How can an antibody cover a surface that mixes oily side chains with carboxylates? Burying the former is favorable, but stripping water from the latter is costly unless polar partners replace it. This largely helical site belongs to PTS mannose transporter subunit IIA from Sneathia, shown here as what may be a single domain. All structures and binding outcomes below come from computation, not measurement.

Target: MDKQFIVITHGKFAEGIKNSLEMLIGKQENLIAVSCYVDEKFNLEKTVKNIIEEYKDKKIVFCTDIFGGSVNNYLSSLVNDVDKFLVTGINLSLLIELVSDQENDNCNELLELSVIEARNQLKQCKKILLEESEEDF

Starting antibody Fv: VH: EVQLQESGAELVRPGTSVKMSCKAAGYNFLISYMGWVKQRPGHGLEWIGDIRLFFISTNYNEKFKGKATLTADTSSSTAYMQLSSLTSEDSALYYCARTDFPRRGVFDYWGQGTLVTVSA VL: DIVMTQSPASLSASVGETVTITCRASENVNKQLTWYQQKQGKSPQLLVYNADKLYEGVPSRFSGSGSGTQFSLKINSLQPEDFGSYYCQHSRGRLATFGTGTKLEIK

Backbone model:
Amino acid sequence: MDKQFIVITHGKFAEGIKNSLEMLIGKQENLIAVSCYVDEKFNLEKTVKNIIEEYKDKKIVFCTDIFGGSVNNYLSSLVNDVDKFLVTGINLSLLIELVSDQENDNCNELLELSVIEARNQLKQCKKILLEESEEDF
Amino acid sequence: EVQLQESGAELVRPGTSVKMSCKAAGYNFLISYMGWVKQRPGHGLEWIGDIRLFFISTNYNEKFKGKATLTADTSSSTAYMQLSSLTSEDSALYYCARTDFPRRGVFDYWGQGTLVTVSA
Amino acid sequence: DIVMTQSPASLSASVGETVTITCRASENVNKQLTWYQQKQGKSPQLLVYNADKLYEGVPSRFSGSGSGTQFSLKINSLQPEDFGSYYCQHSRGRLATFGTGTKLEIK
Repeated sequence: MDKQFIVITHGKFAEGIKNSLEMLIGKQENLIAVSCYVDEKFNLEKTVKNIIEEYKDKKIVFCTDIFGGSVNNYLSSLVNDVDKFLVTGINLSLLIELVSDQENDNCNELLELSVIEARNQLKQCKKILLEESEEDF
Repeated sequence: EVQLQESGAELVRPGTSVKMSCKAAGYNFLISYMGWVKQRPGHGLEWIGDIRLFFISTNYNEKFKGKATLTADTSSSTAYMQLSSLTSEDSALYYCARTDFPRRGVFDYWGQGTLVTVSA
Repeated sequence: DIVMTQSPASLSASVGETVTITCRASENVNKQLTWYQQKQGKSPQLLVYNADKLYEGVPSRFSGSGSGTQFSLKINSLQPEDFGSYYCQHSRGRLATFGTGTKLEIK
């Protein structure tokens, strides 16, 4: 079953990170960006319901900006172990890991392993002294 | 066209280290994983590990942790594997193999292999 | 660790015959199973991925099947170029383990 990635964020972050992702790895036809609350006409529930209907024959992976934000909280009520999945705290590393292994039929495993790698890529970059580099990364 | 060119055969002594290379051409080296696979005469294939080049991330078969070290040089599109504390059990043919995007762990192109012989 | 066992270890067959090679995983690997062909003195070549997806350029006489712990590679109407060794490989958990191998020889 094919996957559909939905990057859905407060404001235009979704559009920006999709643009950066596609600059690095090329166009991803099964990944769309949703900018929430960019005008007064935006309706989260209607937008999400339309997405679910459009992609009802796919495994939908929602990728949100911040844990516990309004977008993440709403989507948390909709997830299941079958066809609607949710990850949050997106960065480029997370999206790259998800799309690079998207043919993994075990969506929960895909998300778990991708989150681990994305967290490993969040680093304070300190000055490296020559004799301290033996345990890199 | 995708090409993986491995470094030449190595004859080395027990207790030393060896570093071999795999030069990639014909694709975006940064967005793939490079895997390494061991094949001993009369034995099958053993996965050693892989490395993602975009944000350098290594993943090892537990059996090879401490034995193998995977690195890469993105400017030359070259992946490296170093084997340490060599013994006769490390004598083998070593392949590099690329993972097919978007299918991690599916190796669609293989190098020709680097033969390592460990003898006194 | 997930152990991958192939059967048979070796097989003799004639050109034109149909053969089936099996692969058993010690734990569920879903459909994360790949088949490779290795001719003597050559690097492995990808045949089938995701248990049943034929890689581009591989002849349609090759087919894969299975899910979970039991998998098969079927080769219809063997050709002279099909003789060699065959390996299955799982990729569950972003790890990889190859099967024990099956040597297919001309009778």

H: and L: mark the antibody's heavy and light chains, and target residues have no prefix. Numbering is sequential along each chain. Every trial modifies, and is compared with, the incumbent, the best design so far.

Trial 1. H:Asn28 in CDR-H1 grazes Leu24, and L:Arg92 in CDR-L3 forms a salt bridge with Glu109. What follows from H:Asn28→Asp and L:Arg92→Gln?

Prediction: The pair is deleterious. H:Asp28 has no lasting contact, and L:Gln92 only brushes Asn106 and Glu109. Losing the salt bridge may be responsible, as may adding negative charge against an acidic target.

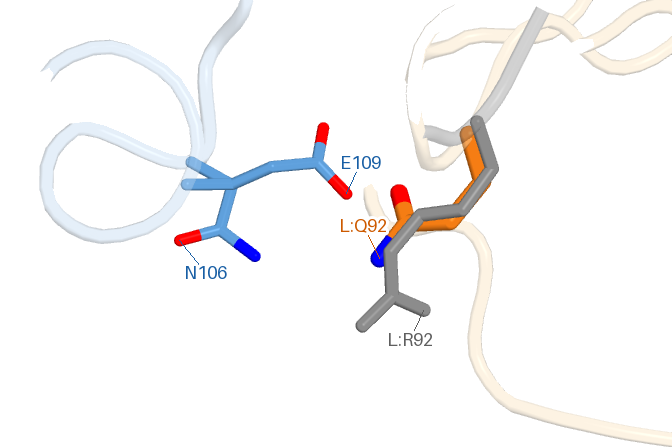
L:Arg92→Gln beside Asn106 and Glu109, with the old side chain gray, the new one orange and target residues blue. Only one of the repeated predictions is pictured each time, with dashes for its possible hydrogen bonds; the text follows the consensus of the predictions, so the two can differ.

Trial 2. H:Phe55 in CDR-H2 rests against Gln121. L:Arg94 in CDR-L3 pairs with Glu97 and Asp101, contacts Leu113 and hydrogen-bonds to Ser114. How do H:Phe55→His and L:Arg94→Gln fare?

Prediction: The modelled interface deteriorates sharply, and no reliable binding arrangement emerges. Glutamine cannot balance two carboxylates, a plausible cause, although the histidine may contribute.

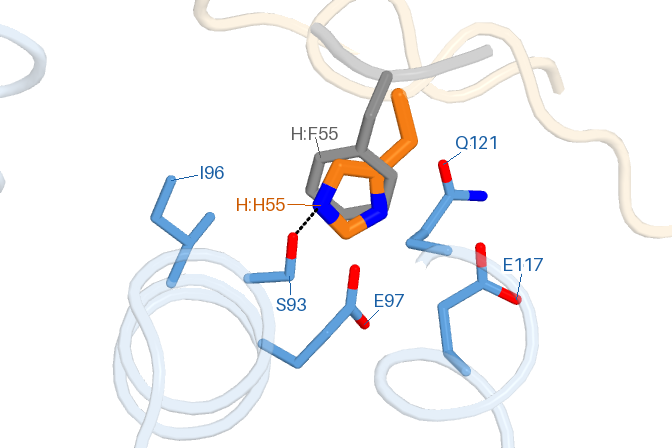
H:Phe55→His, with Ile96, Glu97 and Gln121 among the target residues.

Trial 3. In CDR-H2, H:Arg52 bonds to Glu97 and Ser100, while H:Phe54 lies against Leu24. H:Phe101 in CDR-H3 covers Val99 and Ser100. What do H:Arg52→Pro, H:Phe54→Leu and H:Phe101→Tyr do together?

Prediction: They are deleterious, and the antibody shifts. H:Pro52 holds no steady contact, H:Leu54 meets Ile96, and H:Tyr101 touches Ile25, Ile96 and Ser100. Bonds from CDR-H3 to Gln102 and Glu103 disappear. Proline might distort its loop, but no substitution can be singled out.

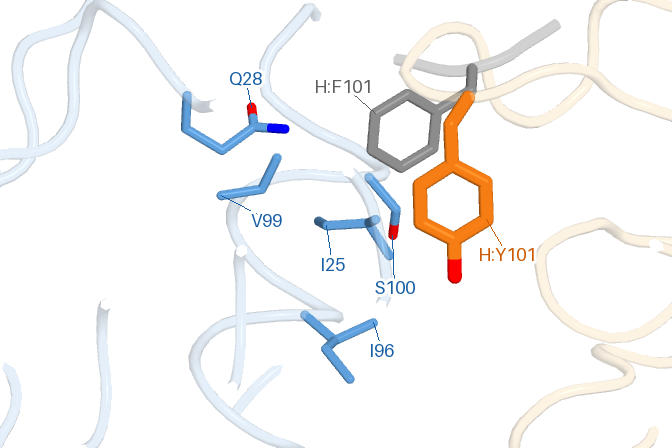
H:Phe101→Tyr with Ile25, Ile96, Val99 and Ser100.

Trial 4. H:Ile31 in CDR-H1 contacts Ile25. H:Arg103 in CDR-H3 makes a salt bridge to Glu103 and a backbone bond to Ser100, and L:Arg94 engages Glu97 and Asp101. What about H:Ile31→Ala, H:Arg103→His and L:Arg94→Asn?

Prediction: The combination is strongly deleterious, and the antibody cannot be placed with confidence. This again suggests that L:Arg94 matters, though a second arginine and some hydrophobic bulk go with it.

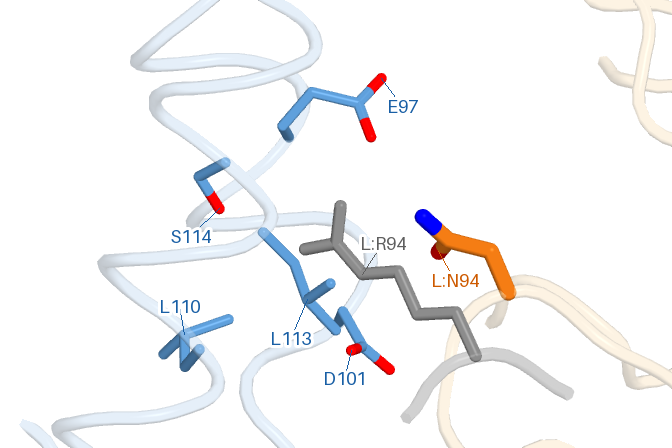
L:Arg94→Asn near Glu97, Asp101, Leu113 and Ser114.

Trial 5. H:Asn28 skims Leu24, and H:Phe101 sits on Val99 and Ser100. What happens when H:Asn28→Asp accompanies H:Phe101→Tyr?

Prediction: The modelled interface deteriorates greatly, leaving no trustworthy contacts to inspect. An extra carboxylate or a poorly accommodated hydroxyl could be the cause. Both substitutions appeared in earlier setbacks, but neither has been isolated.

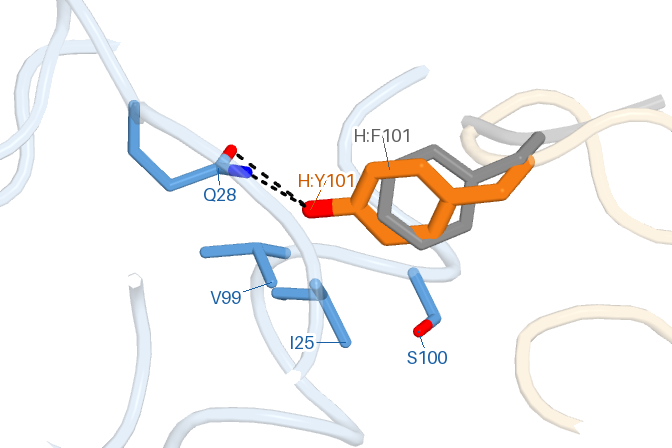
H:Phe101→Tyr with Ile25, Gln28, Val99 and Ser100.

Trial 6. H:Arg52 bonds to Glu97 and Ser100. H:Pro102 in CDR-H3 lies along Gln102 and Glu103, with a backbone bond to the former. What is the effect of H:Arg52→Asp and H:Pro102→His?

Prediction: It is about neutral. H:Asp52 puts like charge near Glu97, while H:His102 hydrogen-bonds to Gln28 and H:Phe101 moves onto Ile25 and Ile96. These gains may offset the repulsion, and the salt bridge from H:Arg52 seems dispensable.

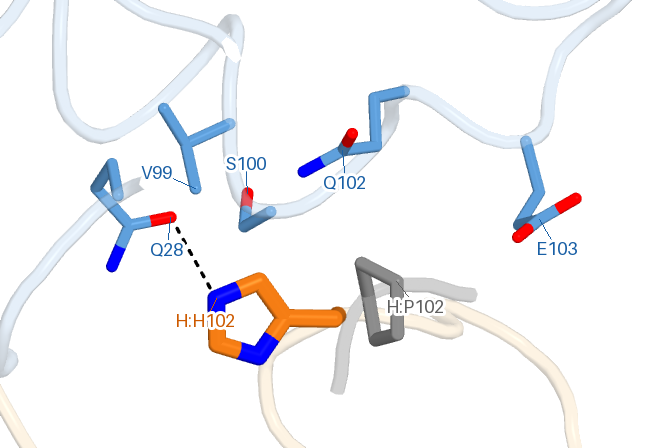
H:Pro102→His with Gln28, Gln102 and Glu103.

Trial 7. H:Ile31 touches Ile25, and H:Pro102 adjoins Gln102 and Glu103. Where do H:Ile31→Val and H:Pro102→Asn lead?

Prediction: The modelled interface improves, and both substitutions enter the incumbent. H:Val31 keeps the Ile25 contact, and H:Asn102 hydrogen-bonds to Gln28. H:Phe101 again reaches Ile25 and Ile96, while H:Tyr33 switches its hydrogen bond from Glu97 to Ser100. Exchanging proline for a polar side chain may let CDR-H3 settle better, though the valine could also help.

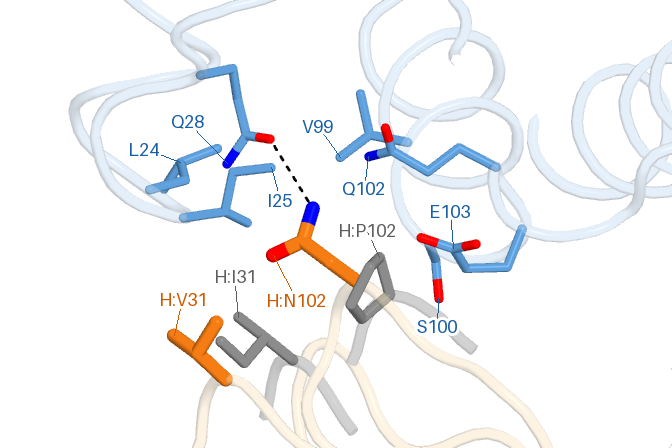
H:Pro102→Asn and H:Ile31→Val with Ile25, Gln28, Gln102 and Glu103.

Trial 8. H:Tyr33 in CDR-H1 leans on Ser100 and hydrogen-bonds to it. H:Phe101 contacts Ile25, Ile96 and Ser100. How does the design respond to H:Tyr33→Phe and H:Phe101→Leu?

Prediction: Here the pair is deleterious. H:Phe33 stays against Ser100 without the hydrogen bond, and H:Leu101 keeps Ile25 and a backbone bond to Ser100 but loses Ile96. The salt bridge between H:Arg104 and Glu97 also goes. The cost may reflect these surroundings more than either residue itself.

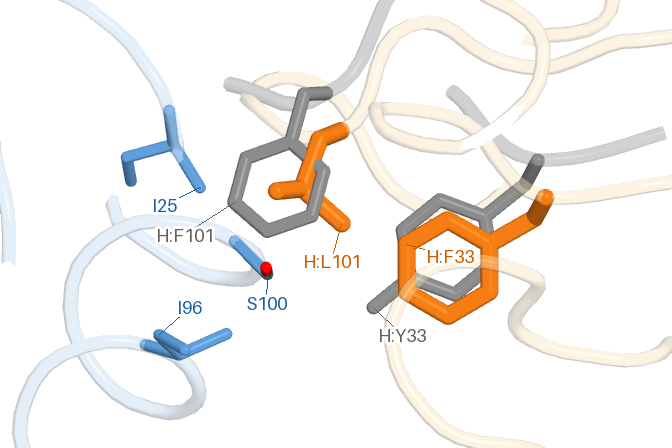
H:Phe101→Leu and H:Tyr33→Phe with Ile25, Ile96 and Ser100.

Trial 9. H:Leu53 in CDR-H2 has no regular target partner, while L:Asn30 in CDR-L1 hydrogen-bonds to Asn106 and Glu109. What comes of H:Leu53→Ile and L:Asn30→Asp?

Prediction: The modelled interface deteriorates. H:Ile53 remains unengaged, and L:Asp30 keeps only Asn106. The antibody shifts, and CDR-H3 loses hydrogen bonds to Gln28 and Ser100. Repulsion between the aspartate and Glu109 could explain the movement.

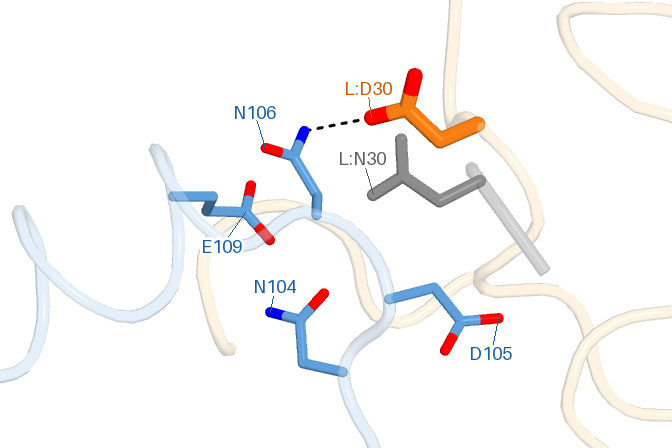
L:Asn30→Asp with Asn104, Asp105, Asn106 and Glu109.

Trial 10. H:Tyr33 bonds to Ser100, H:Arg52 pairs with Glu97, and H:Phe54 spans Leu24 and Ile96. What results from H:Tyr33→Phe, H:Arg52→Met and H:Phe54→Ile?

Prediction: The set is beneficial and becomes the incumbent. H:Phe33 rests on Ser100, H:Ile54 contacts Ile96, and H:Met52 lightly touches Ile96, Glu97 and Ser100. Neighboring H:Phe55 gains Ser93 and Gln121. Nonpolar side chains probably suit the area around Ile96, especially as other arginines can serve Glu97, but the three share the credit.

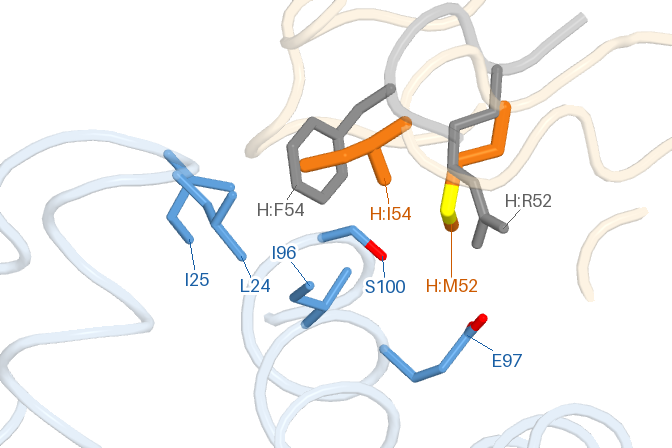
H:Phe54→Ile and H:Arg52→Met with Leu24, Ile96, Glu97 and Ser100.

Trial 11. H:Phe55 now contacts Ser93, Ile96 and Gln121, and H:Phe101 contacts Ile25, Ile96 and Ser100. What do H:Phe55→Leu and H:Phe101→Leu bring?

Prediction: The modelled interface improves, and both are carried forward. H:Leu55 sits on Ile96, H:Leu101 retains Ile25 and Ser100, and H:Met52 settles against Ile96. Smaller side chains may make room for the methionine. H:Phe33 and H:Leu101, the deleterious pair of trial 8, now coexist, suggesting that their value depends on CDR-H2.

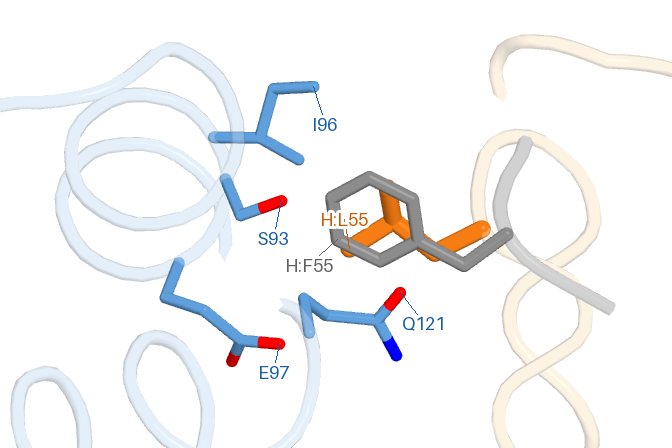
H:Phe55→Leu with Ser93, Ile96, Glu97 and Gln121.

Trial 12. H:Arg103 now just grazes Ser100, and L:Asn30 brushes Asn104 and Asn106. How do H:Arg103→Leu and L:Asn30→Lys compare?

Prediction: They are deleterious. H:Leu103 makes only faint contact with Ser100 and Glu103, as does L:Lys30 with Asp105 and Asn106. L:Asn50 no longer lies snugly against Glu103. Leucine may suit this acidic loop poorly, but such small contact changes do not clearly explain the result.

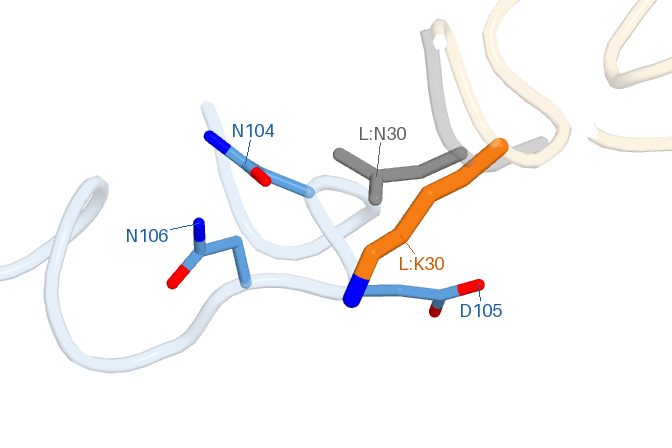
L:Asn30→Lys with Asn104, Asp105 and Asn106.

Trial 13. H:Met52 contacts Ile96, H:Asn102 hydrogen-bonds to Gln28, and L:Tyr55 in CDR-L2 has no steady target contact. What follows from H:Met52→Lys, H:Asn102→Gly and L:Tyr55→Phe?

Prediction: The modelled interface deteriorates markedly. H:Lys52 forms a salt bridge with Glu97, H:Gly102 makes a backbone bond to Ser100, and L:Phe55 stays unengaged. The new bonds apparently fail to repay the lost Ile96 and Gln28 contacts, and glycine may also loosen the loop.

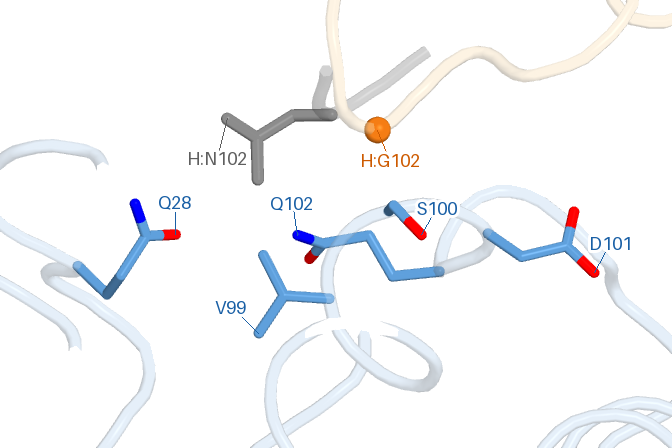
H:Asn102→Gly with Gln28, Ser100 and Gln102.

Trial 14. H:Leu30 in CDR-H1 skims Phe137, and H:Ser57 in CDR-H2 brushes Glu117 and Gln121. What is the outcome of H:Leu30→Thr and H:Ser57→Thr?

Prediction: The pair is roughly neutral, and the incumbent stands. H:Thr30 has no persistent contact, and H:Thr57 only grazes Gln121. Both positions seem peripheral.

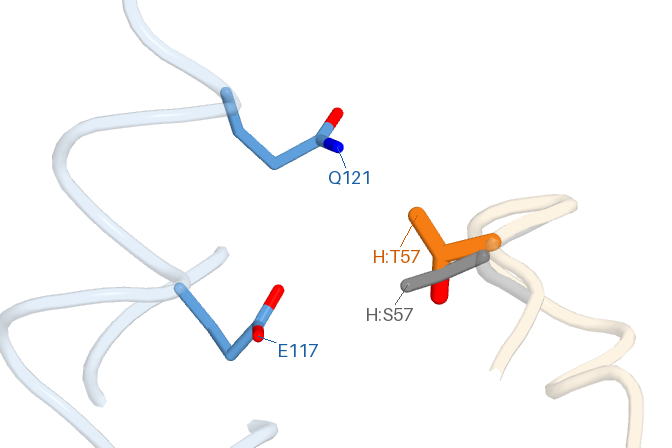
H:Ser57→Thr with Glu117 and Gln121.

The best design overall comes from trial 11 and combines the substitutions of trials 7, 10 and 11, all in the heavy chain. It is predicted to be far better than the start, with a confidently modelled interface.

Final design: VH: EVQLQESGAELVRPGTSVKMSCKAAGYNFLVSFMGWVKQRPGHGLEWIGDIMLILISTNYNEKFKGKATLTADTSSSTAYMQLSSLTSEDSALYYCARTDLNRRGVFDYWGQGTLVTVSA VL: DIVMTQSPASLSASVGETVTITCRASENVNKQLTWYQQKQGKSPQLLVYNADKLYEGVPSRFSGSGSGTQFSLKINSLQPEDFGSYYCQHSRGRLATFGTGTKLEIK

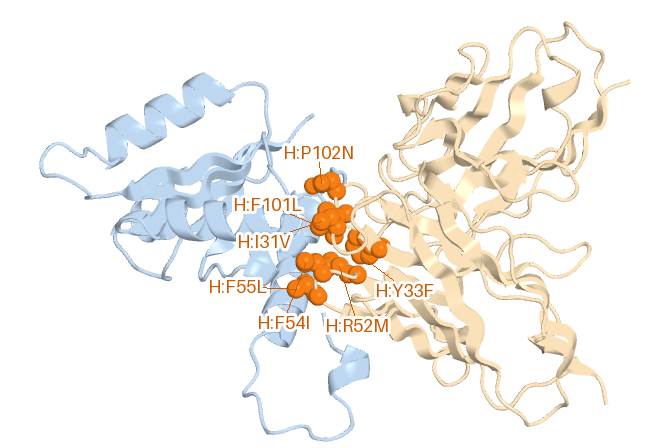
The whole final complex, with the target pale blue, the antibody pale orange and side chains that differ from the start as orange spheres.

What does this target want from a binder? The predictions favor aliphatic side chains over its hydrophobic patch: H:Met52, H:Ile54 and H:Leu55 on Ile96, and H:Val31 and H:Leu101 on Ile25, with H:Phe33 covering Ser100. At H:102 they favor a polar side chain, such as asparagine, that can hydrogen-bond to Gln28.

The acidic residues are met by arginines: L:Arg94 at Glu97 and Asp101, L:Arg92 at Glu109, and H:Arg104 at Glu97, with a backbone bond to Ser100. L:Asn50 adds a hydrogen bond to Glu103.

The predictions disfavor combinations that replace L:Arg92 or L:Arg94 with neutral amides, put aspartate at H:28 or L:30, place tyrosine at H:101, or bring in lysine at H:52 together with glycine at H:102. Because substitutions always came in groups, these preferences are inferences that depend on neighboring residues.